User: How does this nanobody sit on its target, a DUF1330 domain-containing protein from Rhodobacterales?

Target: MAIKGGSSMSKGYIIAHIDVHNAEKFGQFREMSASVLSEFGGKVLVGNPTAEQREGQMKSLTIVVEFPDVDTARRFYESQGYGEARAVRQQAADTDLMIVEGV

Starting design: QVQLQESGGGLVQPGGSLRLSCAASGFTFSNTTMSWVRQAPGEGREWVSSINWDGSKIFYAKSVKGRFTIARDNVKNTLYLLMDSLKSDDTAVYYCAKIDWRGYDFTISWGQGTQVTVSS

Folding the sequences together gives this model.
């Protein structure tokens, strides 16, 4: 059964706030993750180290990645390819990351 | 443009101490994470230490933790590396570095480096 009652295009999002402390390893992570992002149809909508902070305390680099749906975002995160990249990222940066369904 | 100028290197005996400085200009130093990176002869660059913009978060490579201290002075736009208990393995050119972000992409800016030589 196809989705009923309107738009079928709820996107999935990975949203992260990152403090990078090892730039070379973070570059390695970015290279490793780029091909995996492409495989899962991920689009980087935001990658901004200078977001204007108004309330709360957030790590300085803001990342927003859009996927076709939230299940795809989950499969990307849980994939072997991203898992290998994540291990490198964790050596290079402190990360707060969430997966969330769009409206 | 970003300019980074390292100084304070020299020849020192094992167990000795040095203080490196990095004068920064061409960017807002006080909102930038800064790093020290080193390169020994014939080797790739090795990350040494990083400090966030206000100094509240500090990181060290395992090889230098407990011996090196990173610090910053946001009034003077200067980054420091205090090196104690130096070993021959610490011999390298030391570079001050920052990330230059371009959205999700980045490049790294470095200075010309300062030579540290630890020999008996």
């Amino acid at each position: 059964m196809a989705i009923k009652g309107g738009s079928s295009m709820s996107k999935g999002y990975i949203i992260a706030h990152i403090d990078v402390h090892n730039a070379e390893k973070f570059g390695q992570f970015r290279e490793m993750s780029a091909s995996v992002l492409s495989e899962f149809g991920g689009k980087v909508l935001v990658g901004n180290p200078t977001a204007e902070q108004r309330e709360g305390q957030m790590k300085s680099l803001t990342i927003v990645v859009e996927f076709p749906d939230v299940d795809t975002a989950r499969r990307f995160y849980e994939s072997q390819g991203y898992g290998e990249a994540r291990a490198v990222r964790q050596q290079a940066a402190d990360t707060d990351l969430m997966i969330v369904e769009g409206v | 443009q970003v300019q980074l100028q390292e100084s304070g290197g020299g020849l020192v005996q094992p167990g000795g101490s040095l203080r490196l400085s990095c004068a920064a200009s061409g960017f807002t130093f006080s909102n930038t994470t800064m790093s020290w990176v080193r390169q020994a002869p014939g080797e790739g660059r090795e990350w040494v230490s990083s400090i966030n913009w206000d100094g509240s978060k500090i990181f060290y490579a395992k090889s230098v933790k407990g011996r090196f201290t990173i610090a910053r002075d946001n009034v003077k736009n200067t980054l420091y590396l205090l090196m104690d208990s130096l070993k021959s393995d610490d011999t390298a050119v030391y570079y001050c570095a920052k990330i230059d972000w371009r959205g999700y992409d980045f490049t790294i800016s470095w200075g010309q480096g300062t030579q540290v030589t630890v020999s008996s």

Model: Numbered sequentially along each chain, the binder's CDR3 residues Ile99, Trp101, Phe106 and Ile108 cover a hydrophobic patch around target Val20, Ala23 and Phe26. CDR2 and framework Trp47 meet target His21, and salt bridges reach target Asp19, Glu24 and Arg30. All structures and outcomes here are computed, with nothing measured in a lab.

User: In CDR3, Tyr104 touches target Arg30, Val44 and Gly47, and Ile108 touches target Ala23. Does Y104N+I108F impair predicted binding?

Model: Yes, predicted binding is impaired. No reliable pose emerges to show which substitution is responsible.

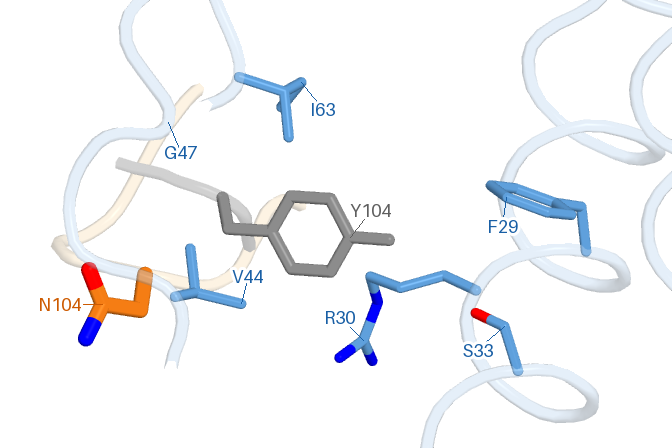
Y104N overlaid on the earlier pose near target Arg30, Val44 and Gly47, with the old side chain gray, the new orange and target residues blue. The close-ups each come from a single predicted structure, whose polar contacts are dashed; the description keeps to bonds found in a majority of the models.

User: CDR2's Phe59 rests against target His21 and Asp94. Does F59H+Y104L weaken the modelled interaction?

Model: No, the modelled interaction is essentially unaffected, so the starting design stays. His59 hydrogen-bonds to target Asp94 and Leu104 contacts target Arg30 and Gly47, but binder Lys57 loses its salt bridge to target Asp19. Gains and losses may cancel.

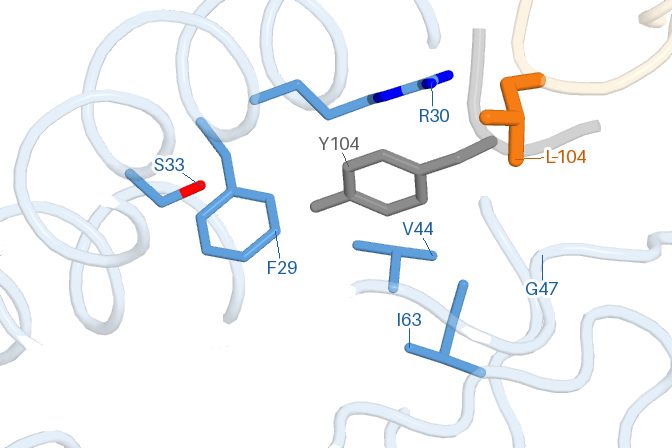
Y104L beside target Arg30, Val44 and Gly47.

User: Claim: F59H alone makes a better predicted binder. Agree or disagree?

Model: Agree, it is predicted to bind better and becomes the working design. Histidine keeps a ring against target His21 and adds a hydrogen bond to target Asp94, plausibly outweighing the lost Lys57 bridge. Leu104 apparently offset this gain in the previous step.

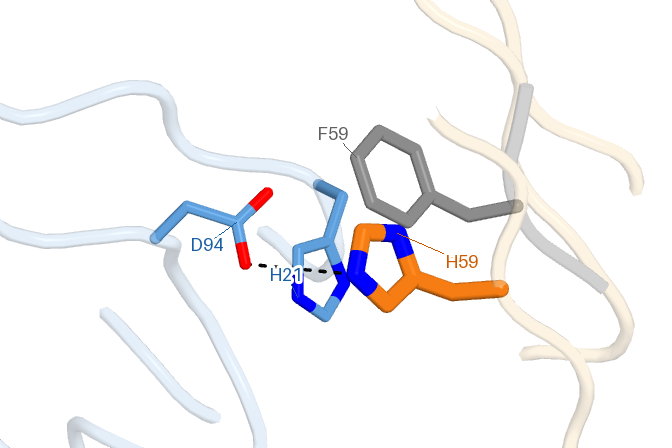
F59H beside target His21 and Asp94.

User: Trp101 lies against target Val20, Pro49 and Leu61, and Phe106 against target Ala23 and Phe26. Does W101I+F106T impair predicted binding?

Model: Yes, severely, and the model finds no dependable placement. Two smaller side chains probably leave the hydrophobic patch poorly covered.

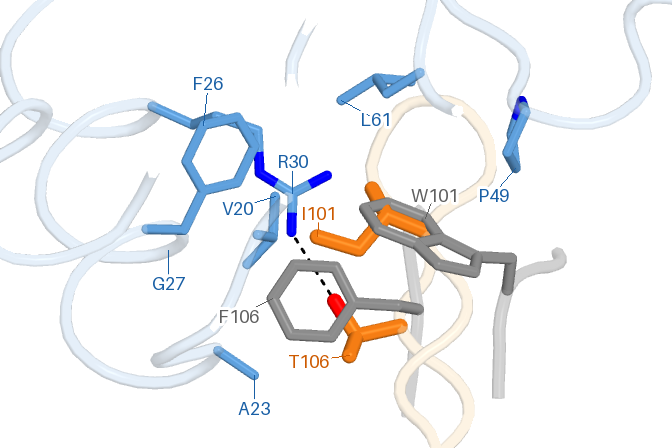
W101I+F106T among target Val20, Ala23, Phe26 and Pro49.

User: Phe106 and Ile108 share target Ala23. Does F106K+I108Y weaken the computed interaction?

Model: Yes, the computed interaction is far weaker, with an uncertain pose. A charge on the nonpolar helix face could be costly, as could the bulkier tyrosine.

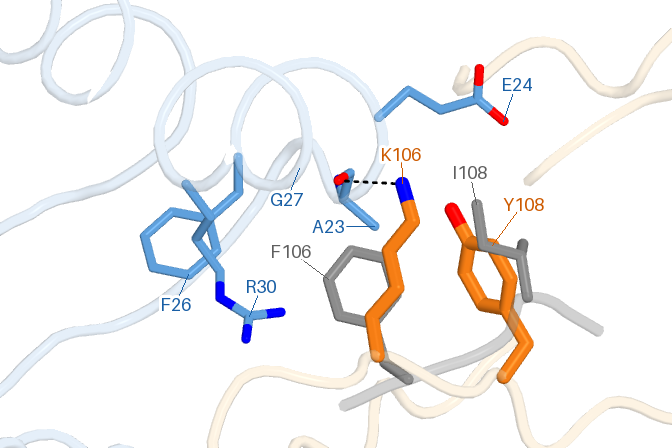
F106K+I108Y near target Ala23, Glu24 and Phe26.

User: Claim: W101Y+F106T, on that same hydrophobic patch, improves predicted binding. Agree or disagree?

Model: Disagree; it is predicted to bind much worse, without a settled pose. Keeping an aromatic at binder position 101 is not enough alongside Thr106.

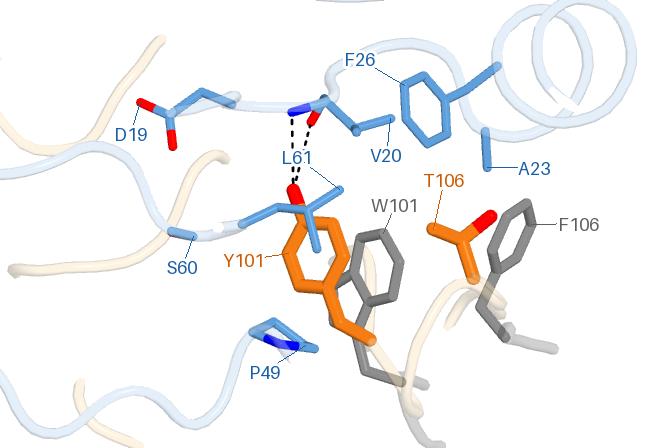
W101Y+F106T near target Val20, Phe26, Pro49 and Leu61.

User: His59 bonds to target Asp94, and CDR3's Asp105 pairs with target Arg30. Does H59F+D105T impair predicted binding?

Model: Yes, greatly, and no trustworthy pose remains. The drop exceeds what F59H gained, suggesting that Asp105's salt bridge matters too.

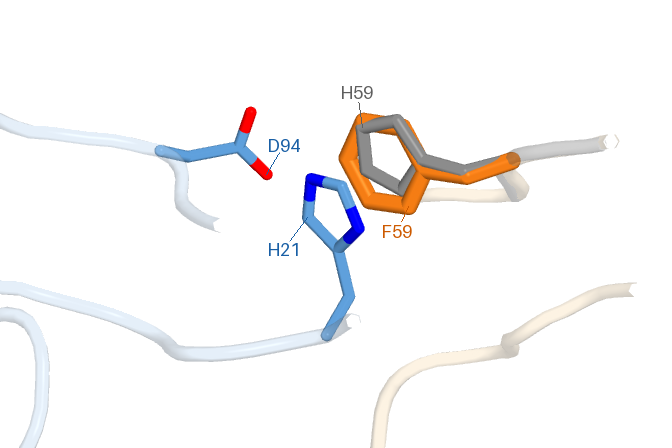
H59F overlaid on the earlier pose beside target His21 and Asp94.

User: Tyr104 now contacts target Arg30, Gly47 and Ile63, while Phe106 covers target Ala23 and Phe26. Does Y104F+F106L weaken the modelled interaction?

Model: Yes, it weakens in the model. Phe104 preserves the tyrosine's contacts, but Leu106 loses target Phe26, making it the likelier, though unproven, cause.

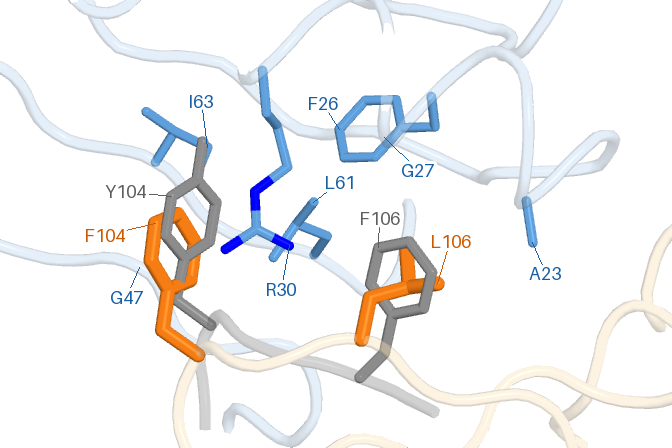
Y104F+F106L among target Ala23, Phe26, Arg30 and Ile63.

User: CDR1's Ser30 has no stable contact, and CDR2's Lys57 only grazes target Asp94. Claim: S30R+K57R is a better predicted binder. Agree or disagree?

Model: Agree, predicted binding improves, and both substitutions carry forward. Arg57 restores the salt bridge to target Asp19, despite lying against the target's positive Lys59. Binder Arg30 finds no steady partner here, so the bridge is the more plausible explanation, though neither change is tested alone.

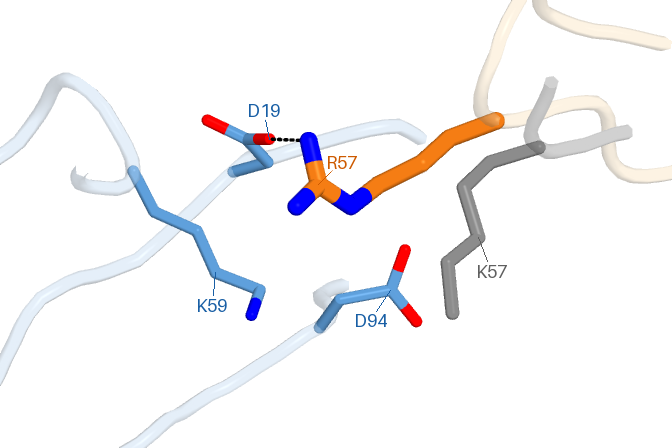
K57R beside target Asp19, Lys59 and Asp94.

User: CDR2's Ser50 hydrogen-bonds to the backbone of target His21, and Phe106 now meets target Ala23 and Gly27. Does S50H+F106L impair predicted binding?

Model: Yes, predicted binding suffers. His50 bonds to target Asp19 and the Val20 backbone, but the pose shifts, Leu106 only skims the helix, and binder His59 loses its hydrogen bond. The new bonds apparently cannot compensate.

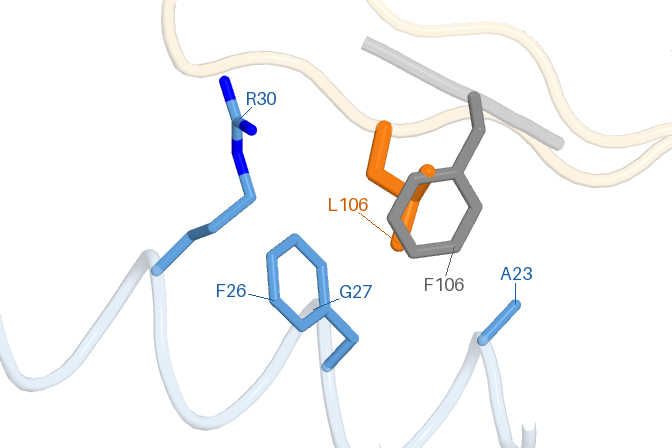
F106L facing target Ala23, Phe26 and Gly27.

User: Trp101 touches target Val20, Phe26, Pro49 and Leu61, with Tyr104 nearby on target Arg30. Does W101P+Y104W weaken the computed interaction?

Model: Yes, sharply, leaving the pose unresolved. Proline removes a broad ring and may distort CDR3, while Trp104 may crowd its site.

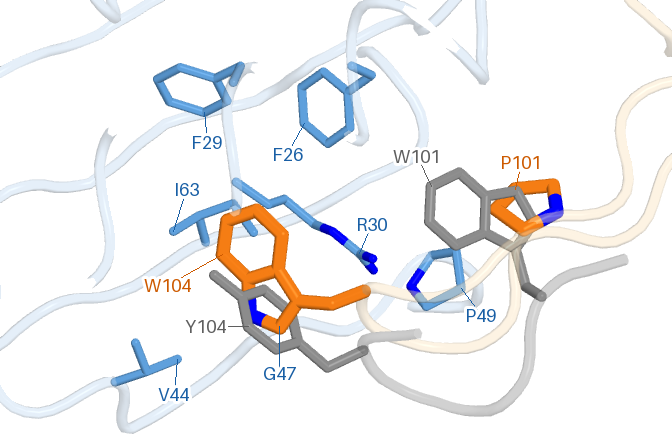
W101P+Y104W near target Phe26, Arg30, Gly47 and Pro49.

User: CDR1's Ser35 brushes target His21, and Arg57 pairs with target Asp19. Claim: S35G+R57L improves predicted binding. Agree or disagree?

Model: Disagree; predicted binding is far worse, with no reliable placement. Leucine cannot form the salt bridge, and glycine may loosen the binder's fold.

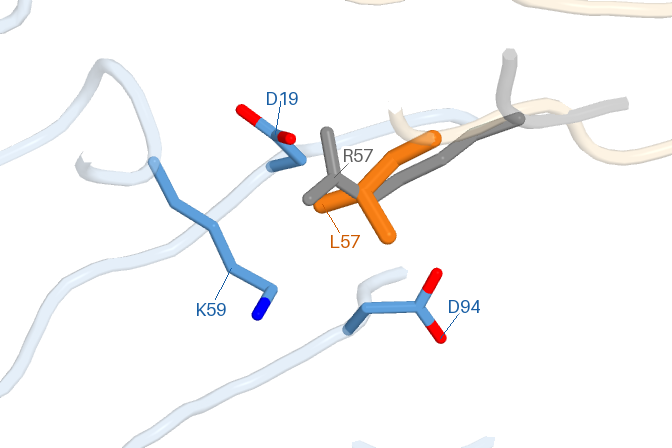
R57L beside target Asp19, Lys59 and Asp94.

User: His59 contacts target His21 and Asp94. Does H59F alone impair predicted binding?

Model: Yes, heavily, and the pose becomes uncertain. The hydrogen bond to target Asp94, which phenylalanine cannot make, seems important in this working design.

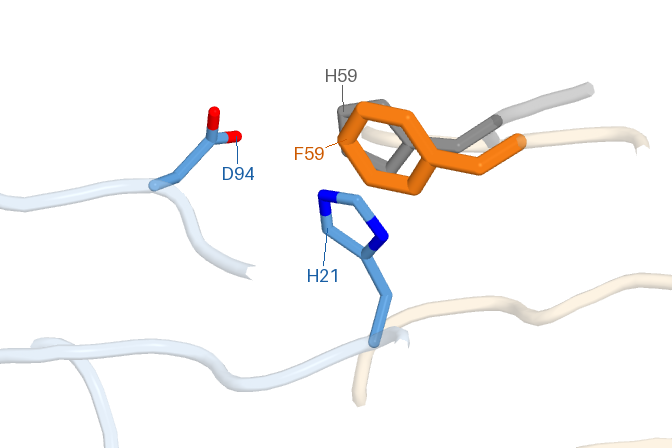
H59F next to target His21 and Asp94.

User: CDR3's Ile99 sits against target Val20 and Ala23. Does I99V weaken the modelled interaction?

Model: Yes, the modelled interaction is much weaker, without a dependable pose. Valine's shorter reach may matter, but hardly explains so large a loss.

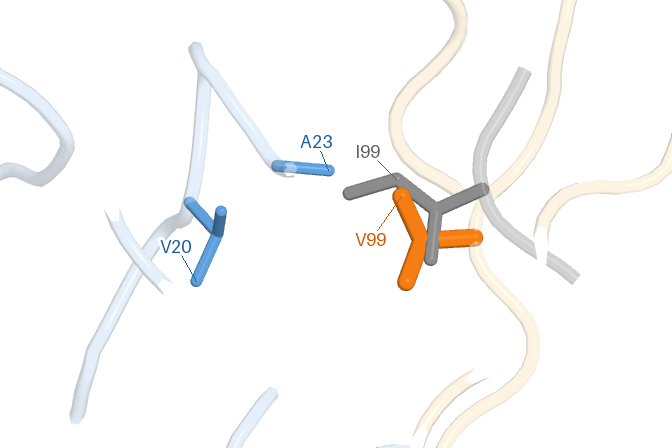
I99V beside target Val20 and Ala23.

User: CDR1's Phe29 makes no lasting target contact. Claim: F29N+I99V is a better predicted binder than the working design. Agree or disagree?

Model: Agree, it is predicted to bind better, and both are kept. Val99 touches only target Ala23, and His59 loses its hydrogen bond. Meanwhile, binder Arg45, Arg57 and Tyr104 gain contacts with target Glu24, Met58 and Phe26, respectively. Only F29N separates this from the previous step, yet Asn29 has no steady contact, so its effect is presumably indirect.

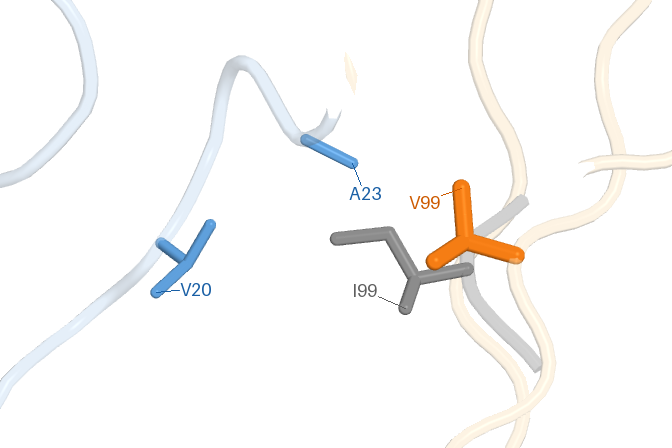
I99V next to target Val20 and Ala23.

User: Ser50 bonds to target His21's backbone, and His59 now leans on target Asp19 and His21. Does S50F+H59F impair predicted binding?

Model: No, it improves predicted binding, and both join the working design. Phe50 spreads over target Asp19, Val20 and His21, Phe59 keeps the His21 contact, and binder Trp47 moves its hydrogen bonding to target Asn22 and Glu24. With its bond to target Asp94 already gone, His59 may have become easier to replace.

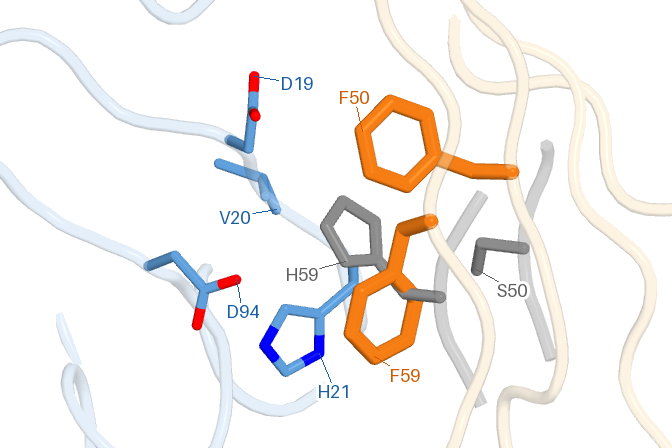
S50F+H59F around target Asp19, Val20, His21 and Asp94.

User: Val99 touches target Ala23, and Phe106 spans target Ala23, Phe26, Gly27 and Arg30. Does V99M+F106L weaken the computed interaction?

Model: Yes, the computed interaction weakens greatly. Both new side chains reach only target Ala23, and Tyr104 loses packing against target Phe26 and Gly47. Reduced helix coverage is a likely cause, although methionine may contribute.

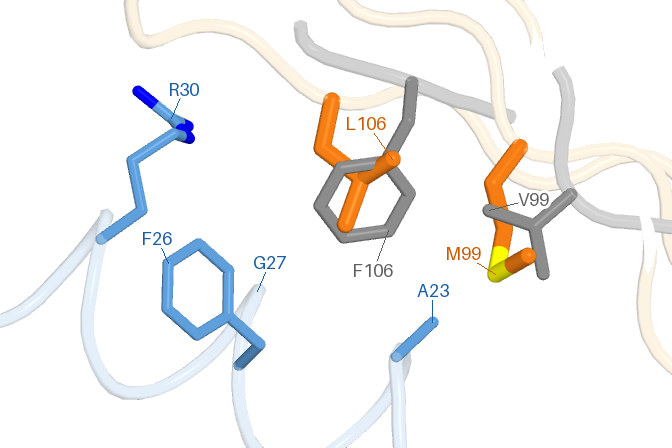
V99M+F106L near target Ala23, Phe26, Gly27 and Arg30.

User: Phe50 covers target Asp19 through His21, and Trp101 meets target Val20, Phe26, Pro49 and Leu61. Claim: F50S+W101F improves predicted binding. Agree or disagree?

Model: Disagree; it is predicted to bind far worse. Ser50 regains its bond to the target backbone but gives up the ring's packing, and Phe101 misses target Phe26 and Leu61. Both losses may count.

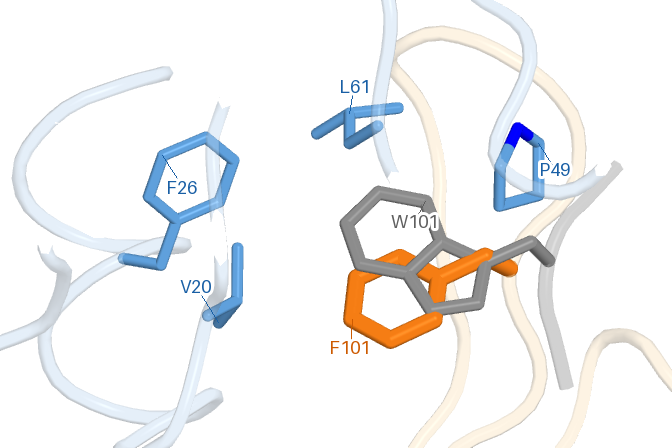
W101F among target Val20, Phe26, Pro49 and Leu61.

User: Which design comes out best?

Model: The one carrying F29N+S30R+S50F+K57R+I99V, with position 59 back to phenylalanine. It is predicted to bind far better than the start, with moderate confidence in the interface. In this model, binder Arg30 also hydrogen-bonds to the backbone of target Thr50.

Final design: QVQLQESGGGLVQPGGSLRLSCAASGFTNRNTTMSWVRQAPGEGREWVSFINWDGSRIFYAKSVKGRFTIARDNVKNTLYLLMDSLKSDDTAVYYCAKVDWRGYDFTISWGQGTQVTVSS

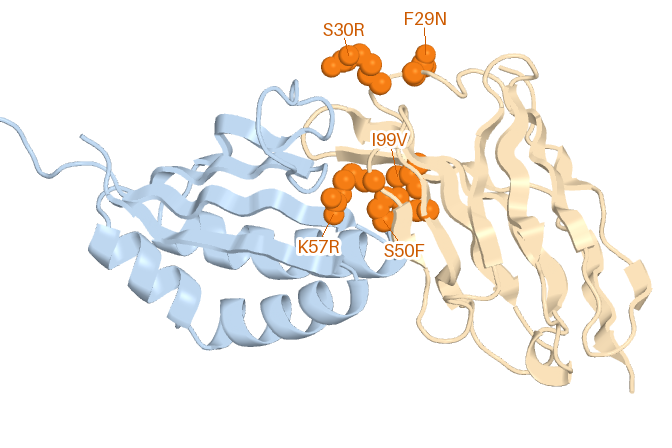
The whole final complex, with the target pale blue, the binder pale orange and side chains that differ from the start as orange spheres.

User: What does this target want from a binder?

Model: The predictions favor large aromatics in CDR3: Trp101 against target Val20, Phe26, Pro49 and Leu61, Phe106 along the target helix, and Tyr104 by target Gly47 and Ile63. Around them, they favor complementary charges, with binder Arg57, Arg45 and Asp105 facing target Asp19, Glu24 and Arg30.

Other preferences depend on context. Near target His21, binder Ser50 goes well with a hydrogen-bonding His59, while the best design pairs Phe50 with Phe59 beside Trp47. Binder position 99 suits a branched hydrophobic residue, with valine favored only alongside Asn29.

The predictions argue against shrinking Trp101 or Phe106, putting polar groups on the hydrophobic patch, or removing the charge at binder positions 57 or 105, though that evidence comes from paired substitutions.